Designing a small binder for a type III secretion protein

How does a small protein grip a surface that mixes charge, grease and exposed backbone? This site, on a type III secretion system protein from Enterobacterales, offers arginines and acidic groups among nonpolar side chains, together with a strand edge. Covering any polar group costs it water, and a binder has to repay that cost.

The target sequence: MLHLQAQRNLDVFLLKTGIRHYQPQDVLSFTYPDHRLDLAFRFDSLMMSVSVTLALRDDDAFRLLLEKAANAPVSAVLRVYCTQEELGINGVLADTDSAEAWYRLYQTQRSLINFYLNLSV

The starting binder, 92 residues long: NKDEAENLIELPKFLAERIRASSGEDDDEEEYLVIILMVVHPDDPEFIEDLIKELKENFEDPDAPFDVEIVEEFNPDSDRSILEIRMYINKK

In silico complex, binder last:
């Protein structure tokens, strides 16, 4: 169960991403037409992952993505990850950070994913 | 530095939990490979060593559902290190 302020932040954040109704829980997953959003609340942190389905990795582009993520204008430390089926960006913020901070992280992660997809064509 | 290590450990745990929760009997692979890259700043070489040690100790737990390999690549031109964490998650 989330703290009241974190629940309010989550409501505001999800509305900005287009989600009006969801079941409150500590781990949430949302599938959009062109990406996946995963949220995990652990202790006093929000962990946010934005990912896309990927059939083929490009190691050079993956390394360039990391460099761009490291220089992104956000306070969160970004991690780039991939699996056999997906590529994603992960970042962690405090659950007391504002919904606007959460949305800026989300927008940054979306932008980084799109950067990678444009390189990999 | 210790707080950064604790936060970094949470990402592989989160991914492992999600992957095991989504696994089905029809999955073609016994293991799921996750590759995580991050930049670490080498202002303190002991910090990098401590971070790597902490990661290995957390993932070498005999009850952990995964194995891990960690590779560090230091770039003296940028004064940065890249940690590559390869996590082998047992789906079964």
């Amino acid at each position: 169960m989330l703290h009241l302020q974190a629940q309010r932040n989550l409501d505001v954040f999800l509305l900005k991403t287009g989600i009006r109704h969801y079941q409150p829980q500590d781990v949430l997953s949302f599938t959009y037409p062109d990406h996946r959003l995963d949220l995990a609340f652990r202790f006093d942190s929000l962990m946010m992952s934005v990912s896309v389905t990927l059939a083929l990795r490009d190691d050079d582009a993956f390394r360039l993505l990391l460099e761009k993520a490291a220089n992104a204008p956000v306070s969160a430390v970004l991690r780039v990850y991939c699996t056999q089926e997906e590529l994603g960006i992960n970042g962690v913020l405090a659950d007391t950070d504002s919904a606007e901070a959460w949305y800026r992280l989300y927008q940054t992660q979306r932008s980084l994913i799109n950067f990678y997809l444009n390189l990999s064509v | 530095n210790k707080d950064e290590a604790e936060n970094l450990i949470e990402l592989p745990k989160f991914l492992a939990e999600r992957i095991r929760a989504s696994s089905g009997e029809d999955d073609d692979e016994e293991e799921y490979l996750v590759i995580i890259l991050m930049v670490v700043h080498p202002d303190d070489p002991e910090f990098i060593e401590d971070l790597i040690k902490e990661l290995k100790e957390n993932f070498e737990d005999p009850d952990a559902p995964f194995d891990v390999e960690i590779v560090e690549e230091f770039n003296p031109d940028s004064d940065r290190s890249i940690l590559e964490i390869r996590m082998y998650i047992n789906k079964k």

The binder lays its first helix across the target's sheet and pairs its first strand with the target's Val80 and Cys82. Plausible as they may seem, all structures and binding effects here are predictions, not measurements. Swaps are always in the binder, and the starting design is our first lead.

1. Leu11, on the binder's first helix, rests against the target's Arg79 and Asn90, and Ile82, on its third strand, meets the target's Leu66. Do glutamate in place of Leu11 and valine in place of Ile82 give the target a stronger partner? No, a far weaker one is predicted, with no reliable pose. Burying a charge at position 11 may be costly even near an arginine, but the paired swaps cannot be judged separately.

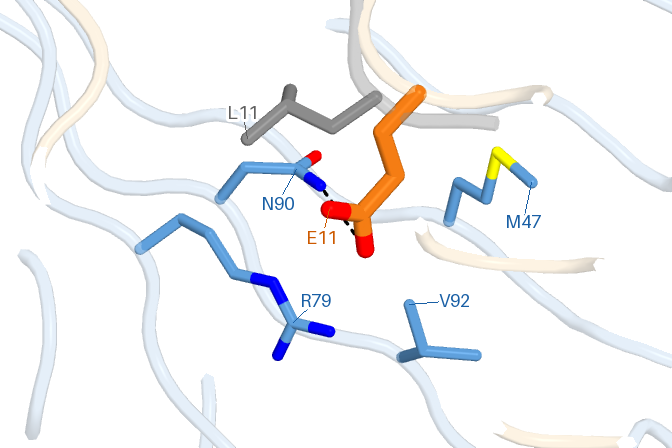
Glutamate in place of Leu11 near the target's Met47, Arg79, Asn90 and Val92, with the old side chain gray, the new one orange and target residues blue. Each close-up shows one of several predicted models, with close polar atoms joined by dashes; the text follows the consensus of the predictions, so the two can differ.

2. The binder's Glu17 forms a salt bridge with the target's Arg42, and its Val34 lies against the target's Thr83. With proline in place of Glu17 and isoleucine in place of Val34, does the mutant lose affinity? No, predicted affinity is about preserved. Pro17 has no lasting partner, Ile34 only grazes Cys82 and Thr83, and the binder's Leu11 picks up the target's Tyr81. The salt bridge seems dispensable in this combination, and the lead stays.

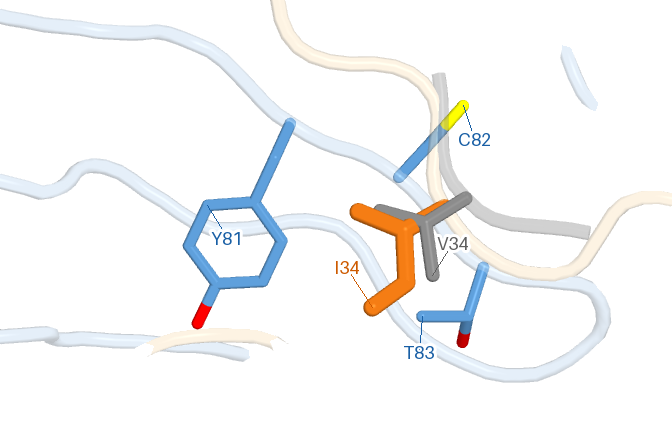
Isoleucine in place of Val34, with the target's Tyr81, Cys82 and Thr83.

3. Take asparagine in place of Leu11 alone, at its seat on the target's Arg79 and Asn90. Which binds more strongly, this mutant or the current lead? The lead, by a wide predicted margin, and the mutant finds no convincing pose. Asparagine is close to leucine in size but polar, which suggests that this spot needs nonpolar packing.

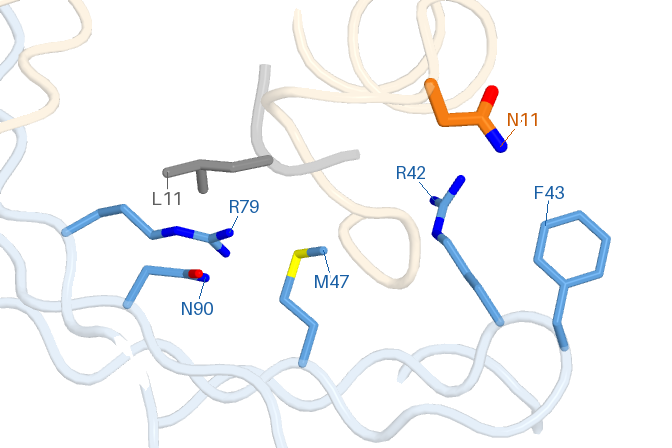
Asparagine in place of Leu11, overlaid on the earlier design's pose, with the target's Arg42, Phe43, Met47, Arg79 and Asn90.

4. Now combine glutamine in place of Asn7, methionine in place of Leu11, alanine in place of Leu15 and proline in place of Glu17. On the target, Asn7 brushes Ser45 and Arg79, Leu11 covers Arg79 and Asn90, Leu15 meets Tyr81, and Glu17 pairs with Arg42. Should binding rise or fall? It is predicted to fall steeply, leaving no trustworthy pose. Altering both leucines may undo the helix's nonpolar footing, though no single swap can be blamed.

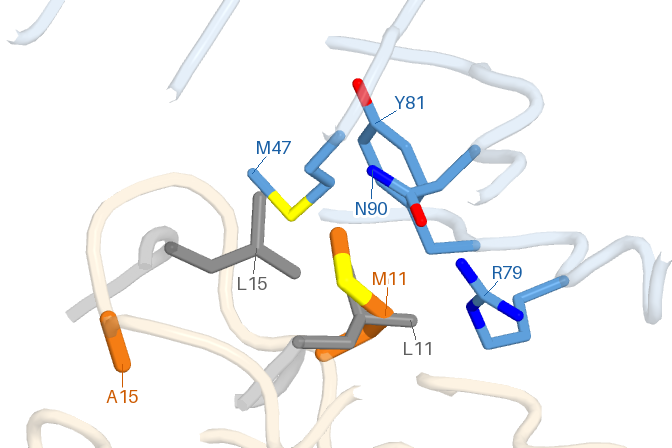
Methionine in place of Leu11 and alanine in place of Leu15, with the target's Met47, Arg79, Tyr81 and Asn90.

5. Glu84, on the binder's third strand, has no regular contact with the target. Does glutamine in place of Glu84 leave the target bound more firmly? Yes, more firmly in the model. Gln84 merely skims the target's Arg63, so the contacts do not explain the gain. This mutant becomes the current lead.

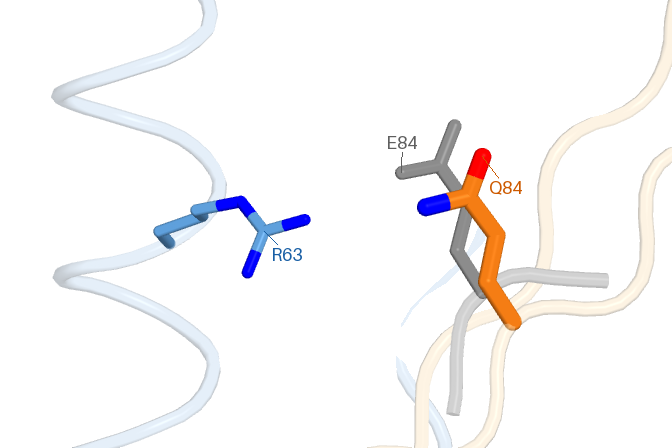
Glutamine in place of Glu84, with the target's Arg63.

6. Ile35, on the binder's first strand, packs against the target's Cys82 and hydrogen-bonds to it backbone to backbone. With leucine in place of Ile35, is binding increased, decreased or unchanged? Decreased, by prediction, although both interactions remain. Isoleucine branches next to the backbone and favors strands, so it may hold this edge in shape better.

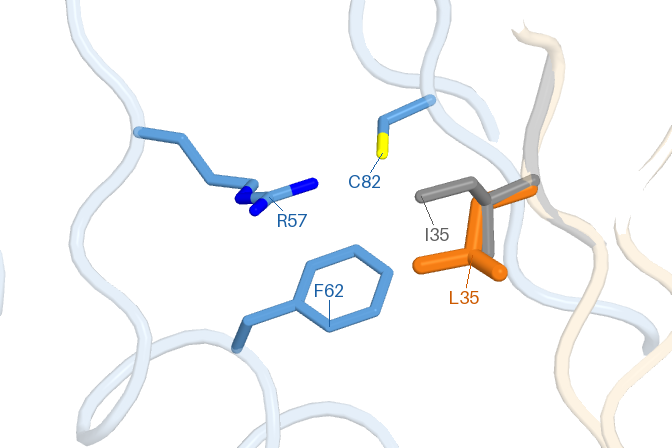
Leucine in place of Ile35, with the target's Arg57, Phe62 and Cys82.

7. Glu73, on the binder's second strand, makes a salt bridge with the target's Arg63. Does leucine in place of Glu73 make a stronger partner? No, the prediction is a weaker one. Leu73 makes no lasting contact, so the swap probably gives up a useful charge pair for nothing.

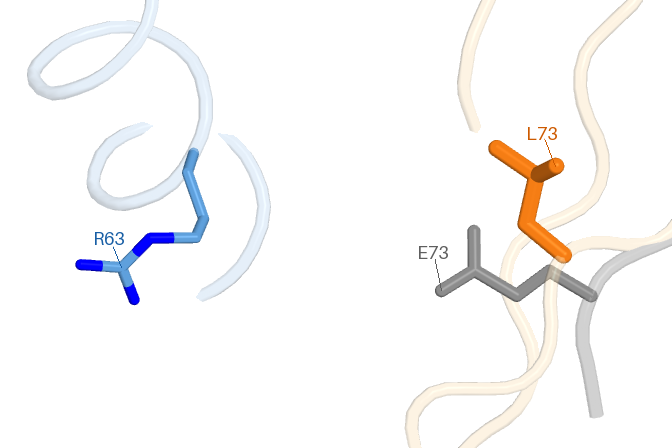
Leucine in place of Glu73, with the target's Arg63.

8. Consider glutamine in place of Asn7, alanine in place of Leu37, glutamine in place of Met38 and threonine in place of Arg80. In the current lead, Asn7 touches the target's Val92, Leu37 meets its Phe62 and Leu66 while pairing with Val80, Met38 lies on its Arg79, and Arg80 bridges to its Glu67. Is affinity lost? No, the mutant gains predicted affinity.

Gln7 and Gln38 both pack against Arg79 and hydrogen-bond to it, and Gln7 still reaches Val92. Ala37 keeps the leucine's partners, Thr80 leaves the interface, and the binder's Leu11 adds the target's Met47. Neutral amides satisfying the arginine are a plausible explanation, but the credit belongs to the group. All four swaps pass into the new lead.

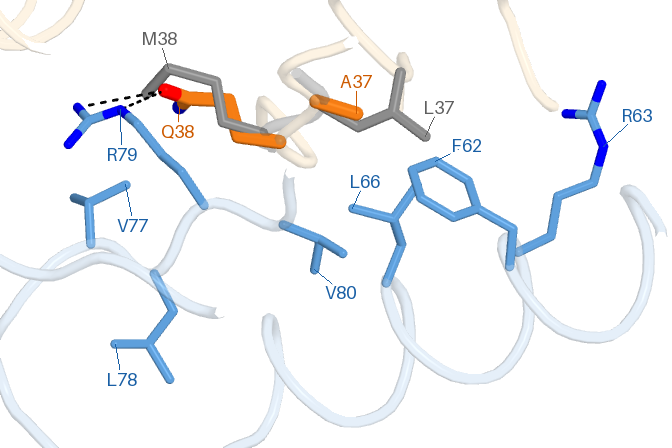
Alanine in place of Leu37 and glutamine in place of Met38, with target residues including Phe62, Leu66, Arg79 and Val80.

9. Leu8, on the binder's first helix, also leans on the target's Arg79. Which ranks higher, phenylalanine in place of Leu8 or the current lead? The lead is predicted to bind more strongly. Phe8 still touches Arg79 and the binder's Glu4 gains a backbone-mediated hydrogen bond to it, but Gln7 no longer packs there. The larger ring may disturb the arrangement around the arginine.

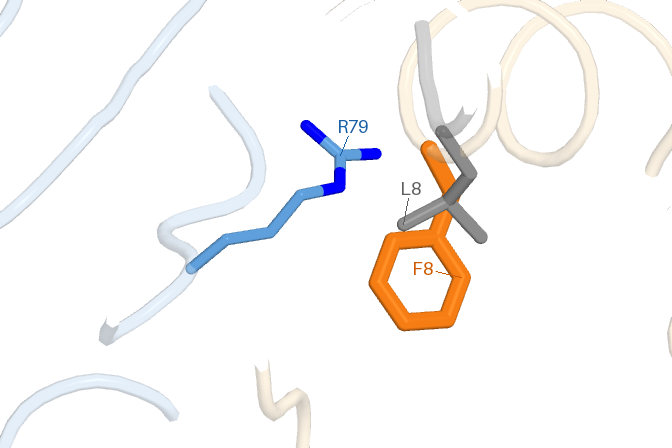
Phenylalanine in place of Leu8, with the target's Arg79.

10. Try proline in place of Leu8, glutamine in place of Phe14, glycine in place of Ala37 and arginine in place of Ile82. On the target, Leu8 meets Arg79, Phe14 covers Asp38 and Met47, Ala37 touches Phe62 and Leu66 and pairs with Val80, and Ile82 meets Leu66. Would these swaps raise or lower binding? Lower it greatly, the model says, and no dependable pose emerges. Proline can disrupt a helix, glycine can loosen a strand, and the other swaps make nonpolar contacts polar; any could contribute.

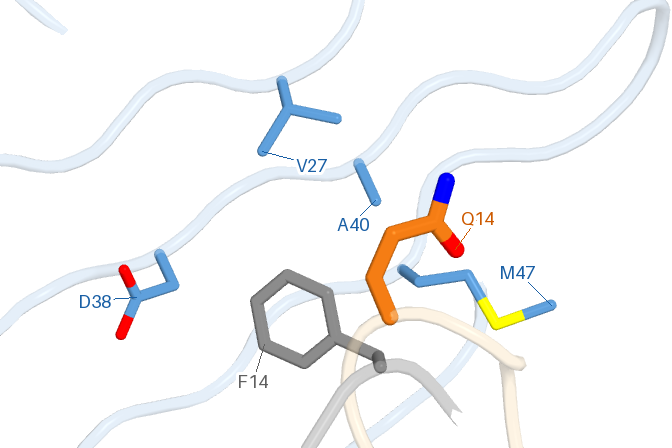
Glutamine in place of Phe14, with the target's Val27, Asp38, Ala40 and Met47.

11. The binder's Glu6 has no steady partner, while Leu11 now touches the target's Met47, Arg79 and Asn90. With leucine in place of Glu6 and phenylalanine in place of Leu11, is the target held more firmly? No, less firmly, as computed. Leu6 stays clear, and Phe11 keeps Asn90 but trades Met47 and Arg79 for Tyr81. The binder's Phe14, Glu31 and Ile36 gain contacts with the target's Val27, Gln84 and Arg79 respectively, yet Gln7 loses its hold on Arg79. The ring may fit poorly here, although its effect is not isolated.

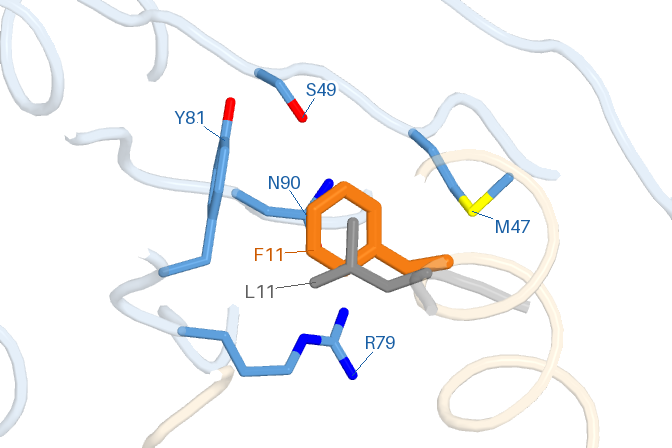
Phenylalanine in place of Leu11, with the target's Met47, Ser49, Arg79, Tyr81 and Asn90.

12. Ile36, on the binder's first strand, sits against the target's Tyr81. How would you classify the effect of leucine in place of Ile36? Predicted binding is decreased. Leu36 touches Arg79 as well as Tyr81, but the binder's Phe14 comes away from the target's Asp38. As at position 35, isoleucine's shape may suit the strand better.

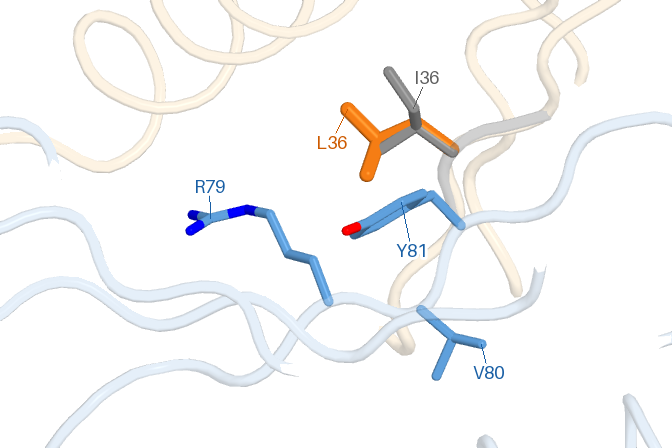
Leucine in place of Ile36, with the target's Arg79, Val80 and Tyr81.

13. Return to Glu6, which has no regular partner on the target. Does alanine in place of Glu6 make a stronger binder? No, a roughly equivalent one is predicted. Ala6 makes no lasting contact either, so this position probably matters little. The current lead stays.

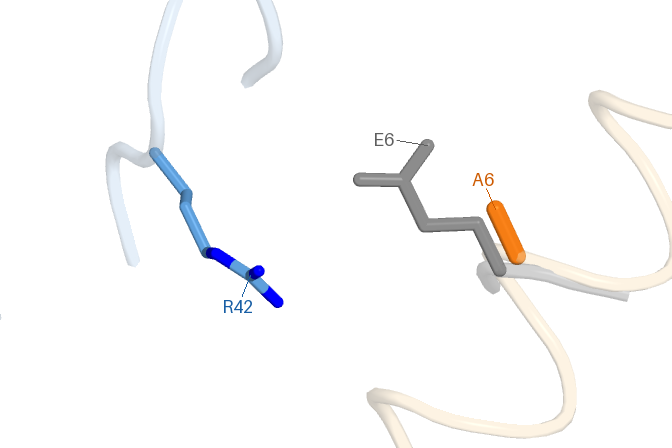
Alanine in place of Glu6, with the target's Arg42.

14. Neither Ser22, on the binder's first helix, nor Val71, on its second strand, keeps contact with the target. With glutamate in place of Ser22 and serine in place of Val71, is affinity lost? No, it is predicted to rise. Glu22 forms a salt bridge with the target's Arg36, the binder's Arg18 now packs against that arginine, and Ser71 stays out of contact. The acid may ease repulsion between the neighboring arginines, though it is not tested alone. Both swaps are carried forward.

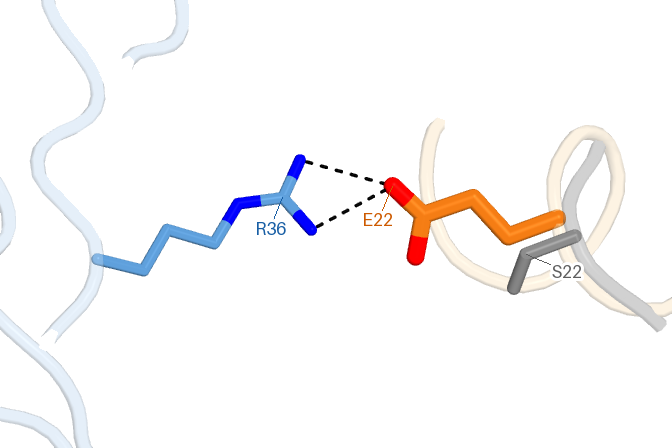
Glutamate in place of Ser22, with the target's Arg36.

15. Take isoleucine in place of Leu8, lysine in place of Arg18, aspartate in place of Glu31 and leucine in place of Ile36. On the target, Leu8 meets Arg79, Arg18 lies against Arg36 and bridges to Asp38 and Glu86, Glu31 has a backbone-mediated hydrogen bond with Gln84, and Ile36 meets Tyr81. Which binds more strongly, mutant or current lead? The lead, by far, in the prediction.

Ile8 keeps Arg79, but Lys18 loses the salt bridges and scarcely reaches Arg36. Asp31 only brushes Gln84, and Leu36 shifts from Tyr81 to Arg79, while the binder's Tyr32 gains packing and a hydrogen bond with the target's Thr83. Lysine may be unable to span the acids as arginine's broad tip does, but Leu36 is already unfavorable by itself.

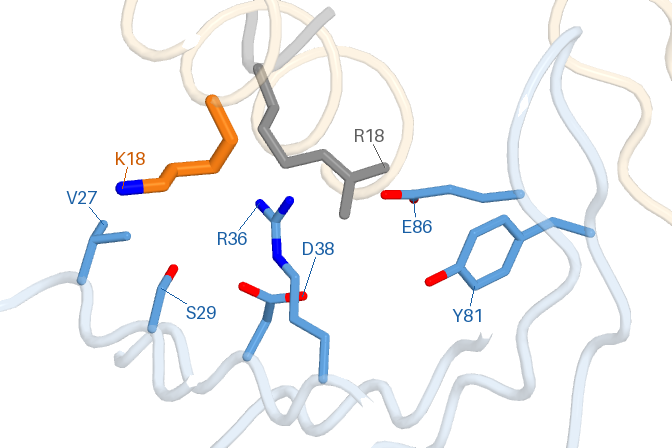
Lysine in place of Arg18, with target residues including Arg36, Asp38 and Glu86.

16. Leu8 rests on the target's Arg79, and Arg18 sits among its Arg36, Asp38 and Glu86. Would glutamate in place of Leu8 and histidine in place of Arg18 raise or lower binding? Lower it sharply, by prediction, with no credible pose. Histidine is shorter and mostly uncharged, and glutamate puts charge into a packing position; either or both could be responsible.

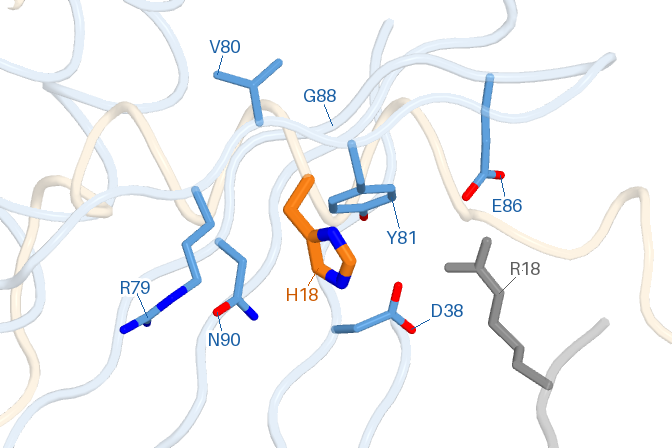
Histidine in place of Arg18, overlaid on the earlier design's pose, with target residues including Asp38, Tyr81 and Glu86.

The best design is mutant 14, which accumulates Gln7, Glu22, Ala37, Gln38, Ser71, Thr80 and Gln84. It is predicted to bind far better than the start, with a confidently modelled interface.

Its sequence: NKDEAEQLIELPKFLAERIRAESGEDDDEEEYLVIIAQVVHPDDPEFIEDLIKELKENFEDPDAPFDVEISEEFNPDSDTSILQIRMYINKK

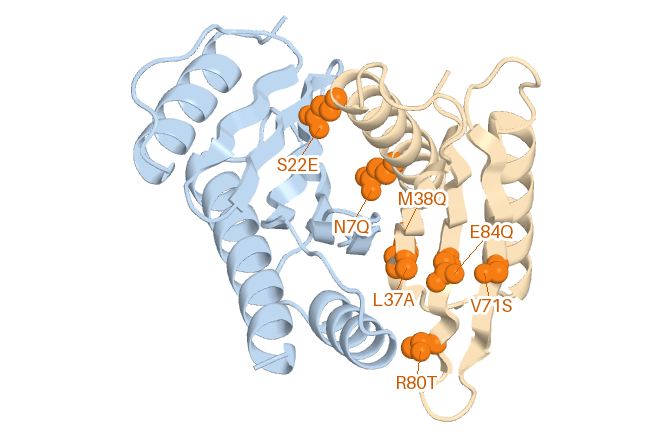
The final complex, with the target pale blue, the binder pale orange and side chains that differ from the start as orange spheres.

So what does this target want? On the binder's helix, the predictions favor leucines at 8 and 11 against the target's Arg79, with Leu15 on its Tyr81 and Phe14 over its Asp38 and Met47. On the binder's strand, they favor isoleucines at 35 and 36, with positions 35 and 37 pairing to the target's Cys82 and Val80. The binder's Ala37, Val39 and Ile82 give nonpolar cover to the target's Leu66.

Among polar contacts, the favored design has glutamines at 7 and 38 for the target's Arg79, arginine at 18 for its Asp38 and Glu86, and glutamates at 10 and 22 for its Arg42 and Arg36, though none is tested singly. The predictions also prefer glutamine to glutamate at binder position 84, and glutamate to leucine at 73. They argue against a polar side chain at 11, leucine at 35 or 36, phenylalanine at 8 and, less certainly, phenylalanine at 11 or any replacement of Arg18.